# Mutating a minibinder against a Bacillaceae four helix bundle protein

The target is a four helix bundle protein from Bacillaceae.

Target sequence: MTKVENFRSFNLYNRSTDLTMTVRQATNIYKANLTEQEISILNKNAVIIPKKIAAAISQVNMKERFKKLNEAKSTLIQLEMIMLELKKRKKIDEQSWREVDDYLMEVMKLLNGYFSWISRRKPKSK

Starting binder: MSDKEIIEEIAESLKEFVKAELSPEFAKKADKILKEFVENVDDLEEFRKGFHEIFSKFMELFS

Backbone model:
């Protein structure tokens, strides 16, 4: 039997998949207002986030883990910038934007908390 | 990307996550469960509901 050591990673990963699915559902609802390029960029950025998080957690090397977590953070920022632009251009309504942004902010908070937690668990160094 | 492609991408990431947090032995069992689930769902809303349930079961088995 295998035991998971870190419920923080479970929460981070699980919420990031919720973000992906929320973004996809939003692009389905607003597809008439969005270009194919906008839909593609949104969905690609959204799926990259849980993929990078899962890949980061799989890294035994902590430097590589931090690198992949930073890549996920960059993708979150890109996704939020795109969502904000769509709201400003009135291509999605405020409520749908807020729903996605709430997930974005929650995943960012969990990601930053995970960063802090793993940094404190580093082996002692001289 | 289609809904099915999104579902497949998420499932692949879960497979990698499970391998990272679990033993190779359990990862093999989890992969079988996940593959069967993905093969039997095409609707994103149905997937979202089932994904939560599967993920909760994986957490329960490892706590």
């Amino acid at each position: 039997m295998t035991k998971v050591e870190n419920f923080r990673s479970f929460n981070l990963y699980n919420r990031s998949t919720d973000l992906t699915m929320t973004v996809r559902q939003a692009t389905n609802i607003y597809k008439a207002n969005l270009t194919e390029q906008e839909i593609s960029i949104l969905n690609k950025n959204a799926v990259i986030i849980p993929k990078k998080i899962a890949a980061a957690i799989s890294q035994v090397n902590m430097k590589e883990r931090f690198k992949k977590l930073n890549e996920a953070k960059s993708t979150l920022i890109q996704l939020e910038m795109i969502m904000l632009e769509l709201k400003k251009r009135k291509k999605i309504d405020e409520q749908s934007w807020r729903e996605v942004d709430d997930y974005l902010m929650e995943v960012m908070k969990l990601l930053n908390g995970y960063f802090s937690w793993i940094s404190r668990r580093k082996p002692k160094s001289k | 990307m289609s809904d099915k492609e999104i579902i497949e991408e998420i499932a692949e990431s879960l497979k990698e996550f499970v391998k990272a947090e679990l033993s190779p032995e359990f990862a093999k069992k989890a992969d079988k469960i996940l593959k069967e689930f993905v093969e039997n769902v095409d609707d994103l809303e149905e997937f979202r509901k089932g994904f939560h349930e599967i993920f909760s079961k994986f957490m329960e088995l490892f706590s």

All structures and binding effects here are model predictions, so experiments might show something different.

## Trial 1: L44I

The binder bearing L44I is predicted to outperform its parent, the starting design. In the binder's third helix, Leu44 rests against the target's Arg24 and Gln25, while Ile44 sits against Met21 and Arg24. Nearby, the binder's Glu45 picks up Gln25 and its Phe51 reaches Met21. Isoleucine is just as hydrophobic but branches closer to the backbone, which may give a snugger fit around the methionine. L44I is carried forward as the new parent.

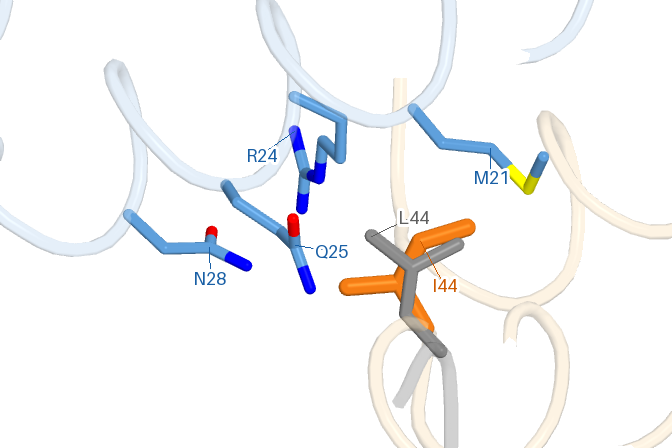
L44I with the target's Met21, Arg24, Gln25 and Asn28, showing the old side chain in gray, the new one in orange and target residues in blue. These views use one predicted model apiece and draw its polar contacts as dashes; only those that persist from model to model count as bonds in the text.

## Trial 2: F47Y

Introduce F47Y and predicted binding declines sharply. Phe47, in the third helix, lies against the target's Met21, and so does Tyr47, so the contacts don't explain the drop. One possibility is that the added hydroxyl lacks room or a polar partner. The parent keeps Phe47.

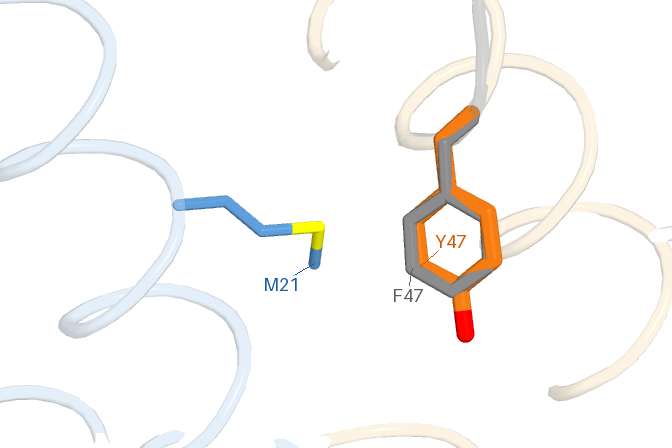
F47Y beside the target's Met21.

## Trial 3: D3H

With D3H, modeled binding gets much worse. Asp3, early in the binder's first helix, forms a salt bridge with the target's Arg24 and a hydrogen bond with Asn28. The histidine variant cannot be placed on the target with any confidence. Histidine lacks the negative charge that complements arginine, which probably matters here. Asp3 stays.

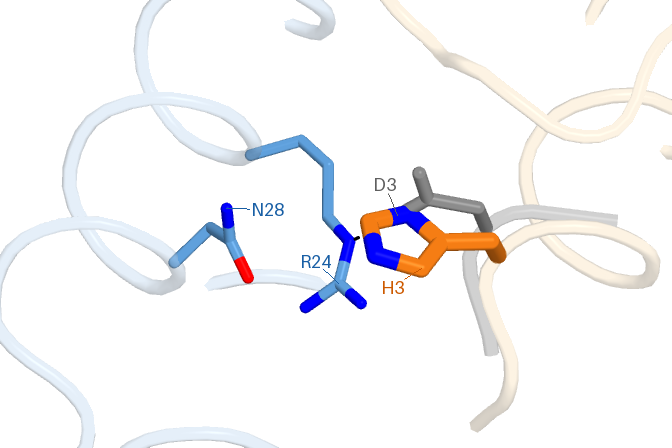
D3H with the target's Arg24 and Asn28.

## Trial 4: S63N

S63N makes no real difference to predicted binding. Ser63, in a loop at the binder's very end, only grazes the target's Lys3, and asparagine does the same. Both are small polar residues with seemingly little to do here. The parent is unchanged.

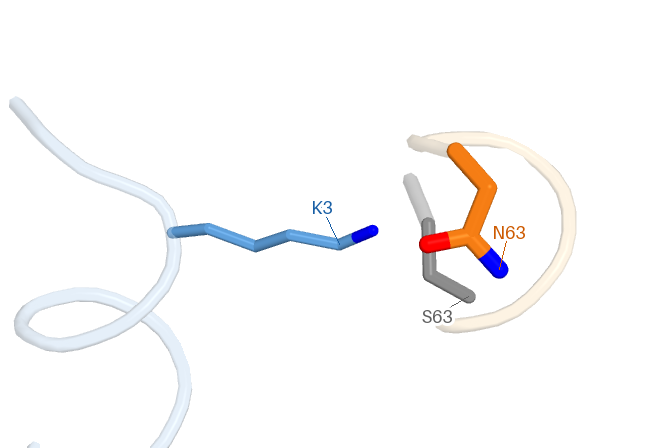
S63N near the target's Lys3.

## Trial 5: E16D

For E16D, computed binding stays put. Glu16, in the first helix, leans on the target's Ala54 and Ala55. Aspartate keeps the charge but is one carbon shorter and just brushes Ala54, which suggests the lost packing is worth little. Glu16 is retained.

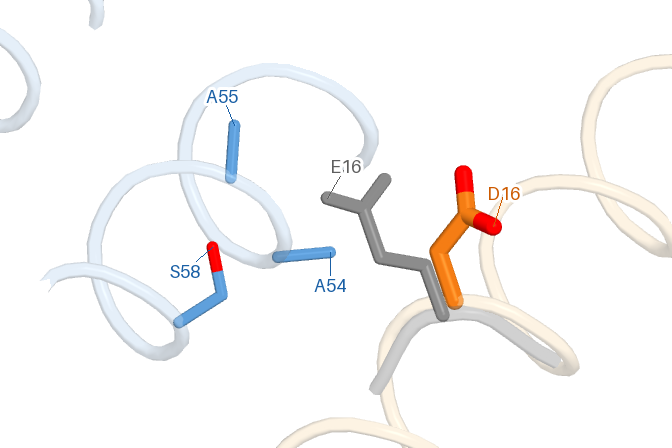
E16D with the target's Ala54, Ala55 and Ser58.

## Trial 6: S13A

Modeling S13A points to severely impaired binding. Ser13, in the binder's first helix, hydrogen bonds to the target's Tyr13 and nestles against that residue and Lys51. Alanine still touches both but has no hydroxyl for the bond, and the binder's Glu16 also slips off Ala55. The missing hydrogen bond is the likeliest cause. The parent keeps its serine.

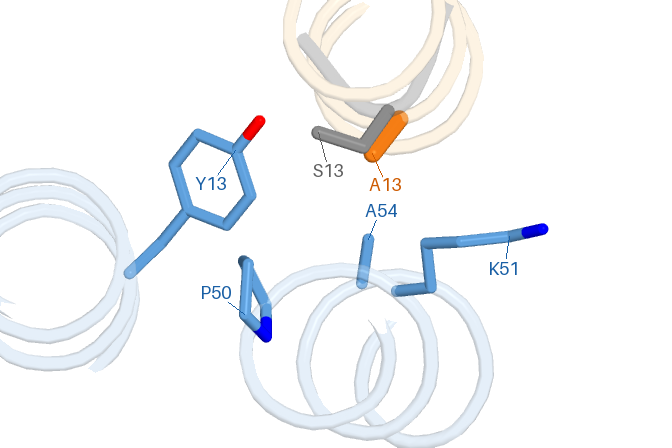
S13A with the target's Tyr13, Pro50, Lys51 and Ala54.

## Trial 7: S13I

The binder bearing S13I is predicted to fall far short of the parent. Isoleucine also contacts the target's Tyr13 and Lys51 without the serine's hydrogen bond. In addition, the binder's Glu16 loses Ala54 and Ala55, and its Glu21 loses a hydrogen bond to the target's Ser9, perhaps because the extra bulk nudges the helix. Small and large nonpolar replacements both do badly, which points to the hydroxyl. Ser13 stays.

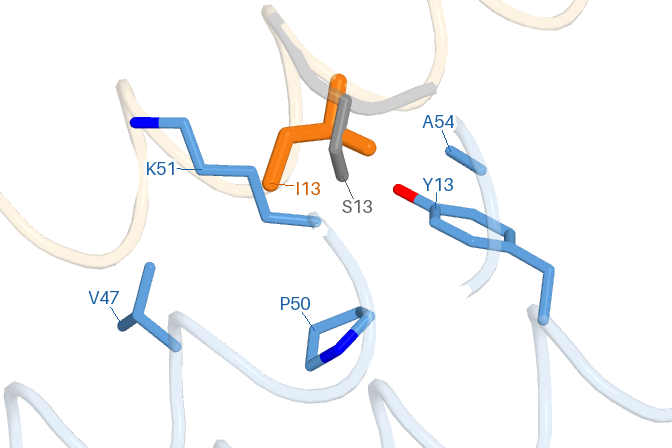
S13I with the target's Tyr13, Val47, Pro50, Lys51 and Ala54.

## Trial 8: F55Y

Introduce F55Y and predicted binding hardly shifts. Phe55, in the third helix, packs against the target's Phe10, Tyr13 and Asn14. Tyrosine keeps the last two and trades packing on Phe10 for a hydrogen bond to its backbone. This hydroxyl finds a partner, and the exchange appears to be even. The mutation is not kept.

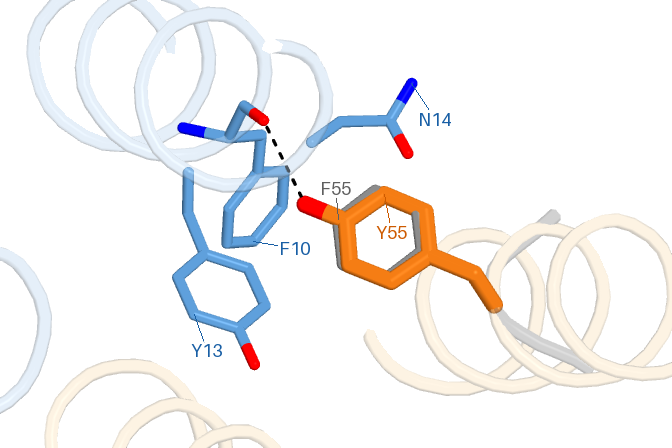
F55Y with the target's Phe10, Tyr13 and Asn14.

## Trial 9: F17Y

When it comes to F17Y, modeled binding stays where it was. Phe17, in the first helix, touches the target's Ser9, Phe10, Tyr13 and Ile57. Tyrosine adds hydrogen bonds to Ser9 and the Phe10 backbone, but both it and the binder's Glu21 stop packing against Phe10. The gains and losses may simply cancel, and the parent carries on unchanged.

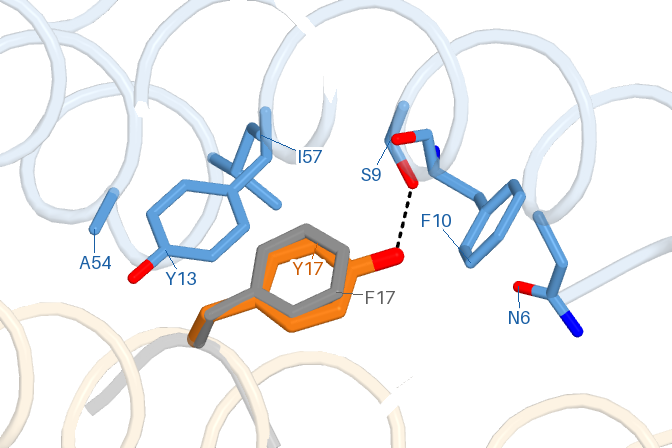
F17Y with the target's Asn6, Ser9, Phe10, Tyr13, Ala54 and Ile57.

## Trial 10: R48I

R48I is a heavy loss for predicted binding. From the third helix, Arg48 forms a salt bridge with the target's Asp18, hydrogen bonds to that residue's backbone and to Thr22 and Gln25, and lies along Met21. With isoleucine, no reliable binding arrangement emerges. A short nonpolar side chain cannot reproduce that polar network, which likely anchors the helix. Arg48 stays.

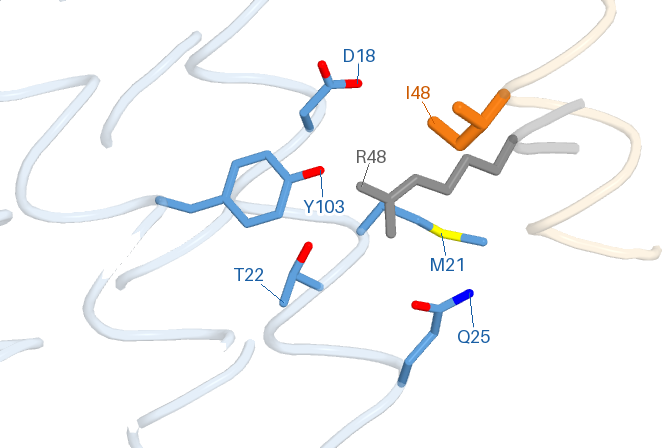
R48I with the target's Asp18, Met21, Thr22, Gln25 and Tyr103.

## Trial 11: I10V

With I10V, computed binding holds steady. In the parent's first helix, Ile10 contacts the target's Thr20 and Met21, whereas valine contacts Thr17 and Thr20. Both are branched and hydrophobic, and this patch seems to tolerate one carbon fewer. Ile10 is retained.

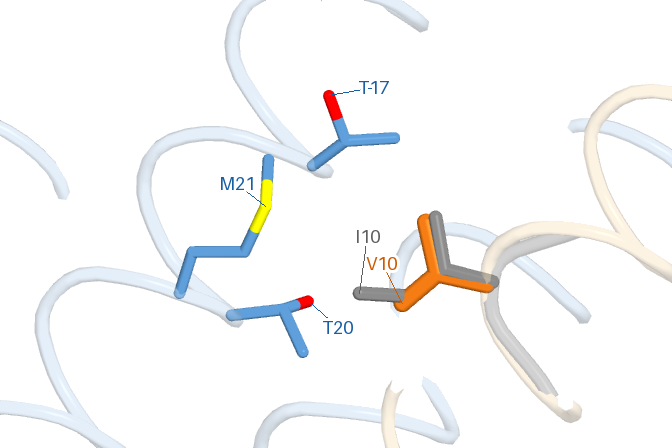
I10V with the target's Thr17, Thr20 and Met21.

## Trial 12: E9L

In the model, E9L appears to leave binding unaffected. Glu9, in the first helix, rests on the target's Val47 and forms a salt bridge with Lys51. Leucine keeps only the Val47 contact. Either this salt bridge contributes little or a more hydrophobic contact makes up for it. The parent keeps Glu9.

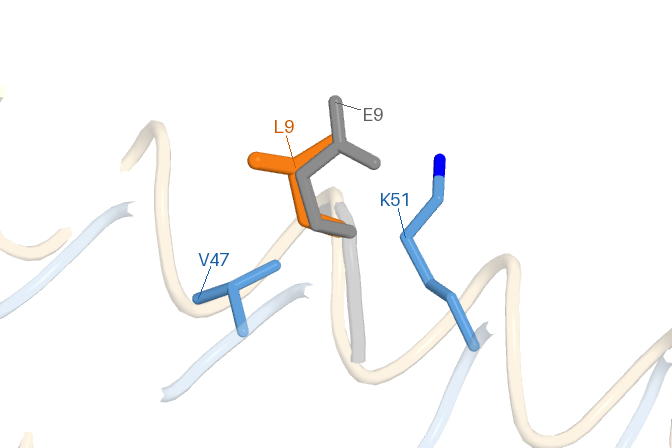
E9L with the target's Val47 and Lys51.

## Trial 13: I6E

The binder bearing I6E is predicted to do far worse than the parent. Ile6, in the first helix, tucks against the target's Arg24, Asn43 and Val47, while the glutamate variant's position on the target is left uncertain. Even with an arginine nearby, the site probably needs nonpolar packing, since burying a charge is costly. Ile6 stays.

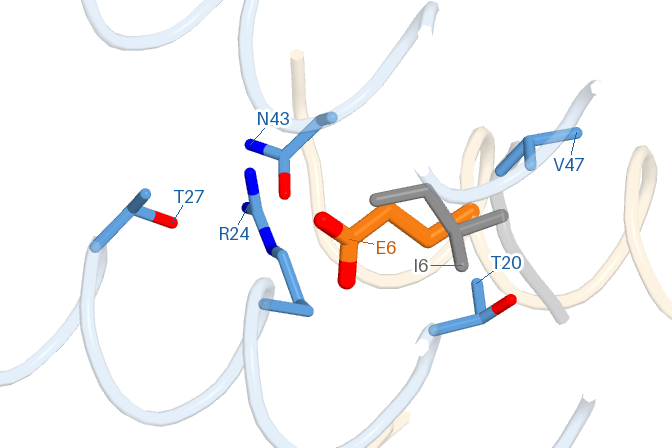
I6E, laid onto the parent's pose, with the target's Thr20, Arg24, Thr27, Asn43 and Val47.

## Trial 14: F47W

Introduce F47W and the result is a steep decline in predicted binding. Tryptophan touches the target's Met21 just as phenylalanine does. Elsewhere, the binder's Met1 gains contact with Val47, but its Asp3 loses the hydrogen bond to Asn28 and its Glu45 leaves Gln25. Tyrosine and tryptophan are both larger and both carry a polar group, so this position may suit only a compact, nonpolar ring. Phe47 stays.

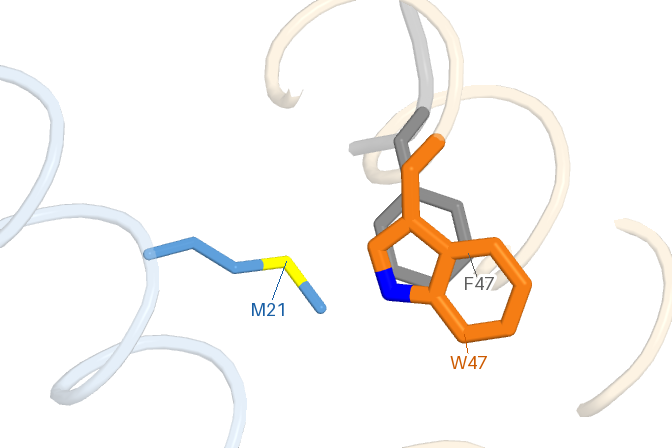
F47W beside the target's Met21.

## Trial 15: E16S

As for E16S, modeled binding remains about the same. Like aspartate, serine gives up the glutamate's packing on the target's Ala54 and Ala55 and only skims Ala54. It also removes the charge, so neither length nor charge seems important here. The mutation is not kept.

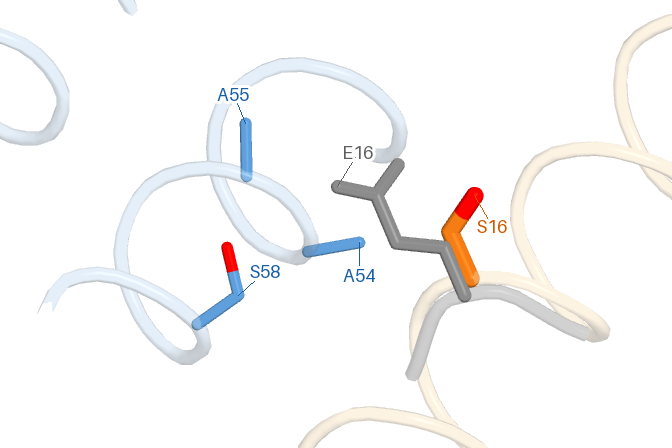
E16S with the target's Ala54, Ala55 and Ser58.

## Trial 16: F17A

F17A is a gain for predicted binding. Where phenylalanine touches the target's Ser9, Phe10, Tyr13 and Ile57, alanine meets only Tyr13 and Ala54. The binder's Val18 now reaches Phe10 and its Lys19 reaches Ser58. In exchange, Glu16 loses the target's Ala55, Ala20 loses Ser58, and Glu21 loses its hydrogen bond to Ser9. Removing the ring may let this end of the helix settle more comfortably, which tyrosine would not allow. F17A is carried forward.

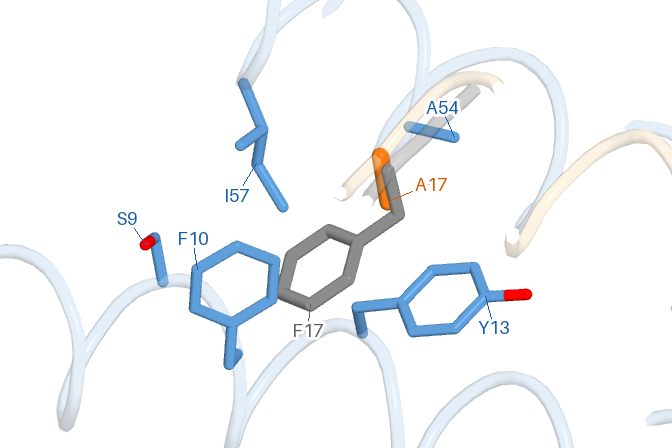
F17A with the target's Ser9, Phe10, Tyr13, Ala54 and Ile57.

## The final design

The best design combines L44I and F17A. It is predicted to bind better than the starting binder, and its interface is modeled with confidence.

Final binder: MSDKEIIEEIAESLKEAVKAELSPEFAKKADKILKEFVENVDDIEEFRKGFHEIFSKFMELFS

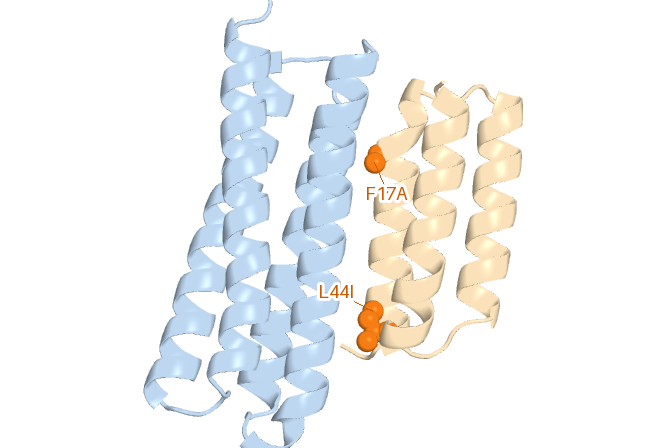
The final complex, with the target in pale blue, the binder in pale orange and the side chains changed by L44I and F17A as orange spheres.

## What this target wants from a binder

The predictions favor three polar anchors on the binder: an acidic Asp3 facing the target's Arg24 and Asn28, the small hydroxyl of Ser13 facing Tyr13, and a long, basic Arg48 facing Asp18, Thr22 and Gln25.

Around these, they favor well-fitted nonpolar side chains. The binder's Ile6 covers the target's Arg24, Asn43 and Val47, while its Phe47 and Ile44 meet Met21. At position 17, a small alanine is preferred to either ring tried.

Other binder positions look more forgiving. Position 9 accepts leucine, 10 valine, 16 aspartate or serine, 55 tyrosine and 63 asparagine, all without a predicted gain.

The predictions argue against removing any of the polar anchors, putting a negative charge at position 6, or using a larger, more polar ring at position 47.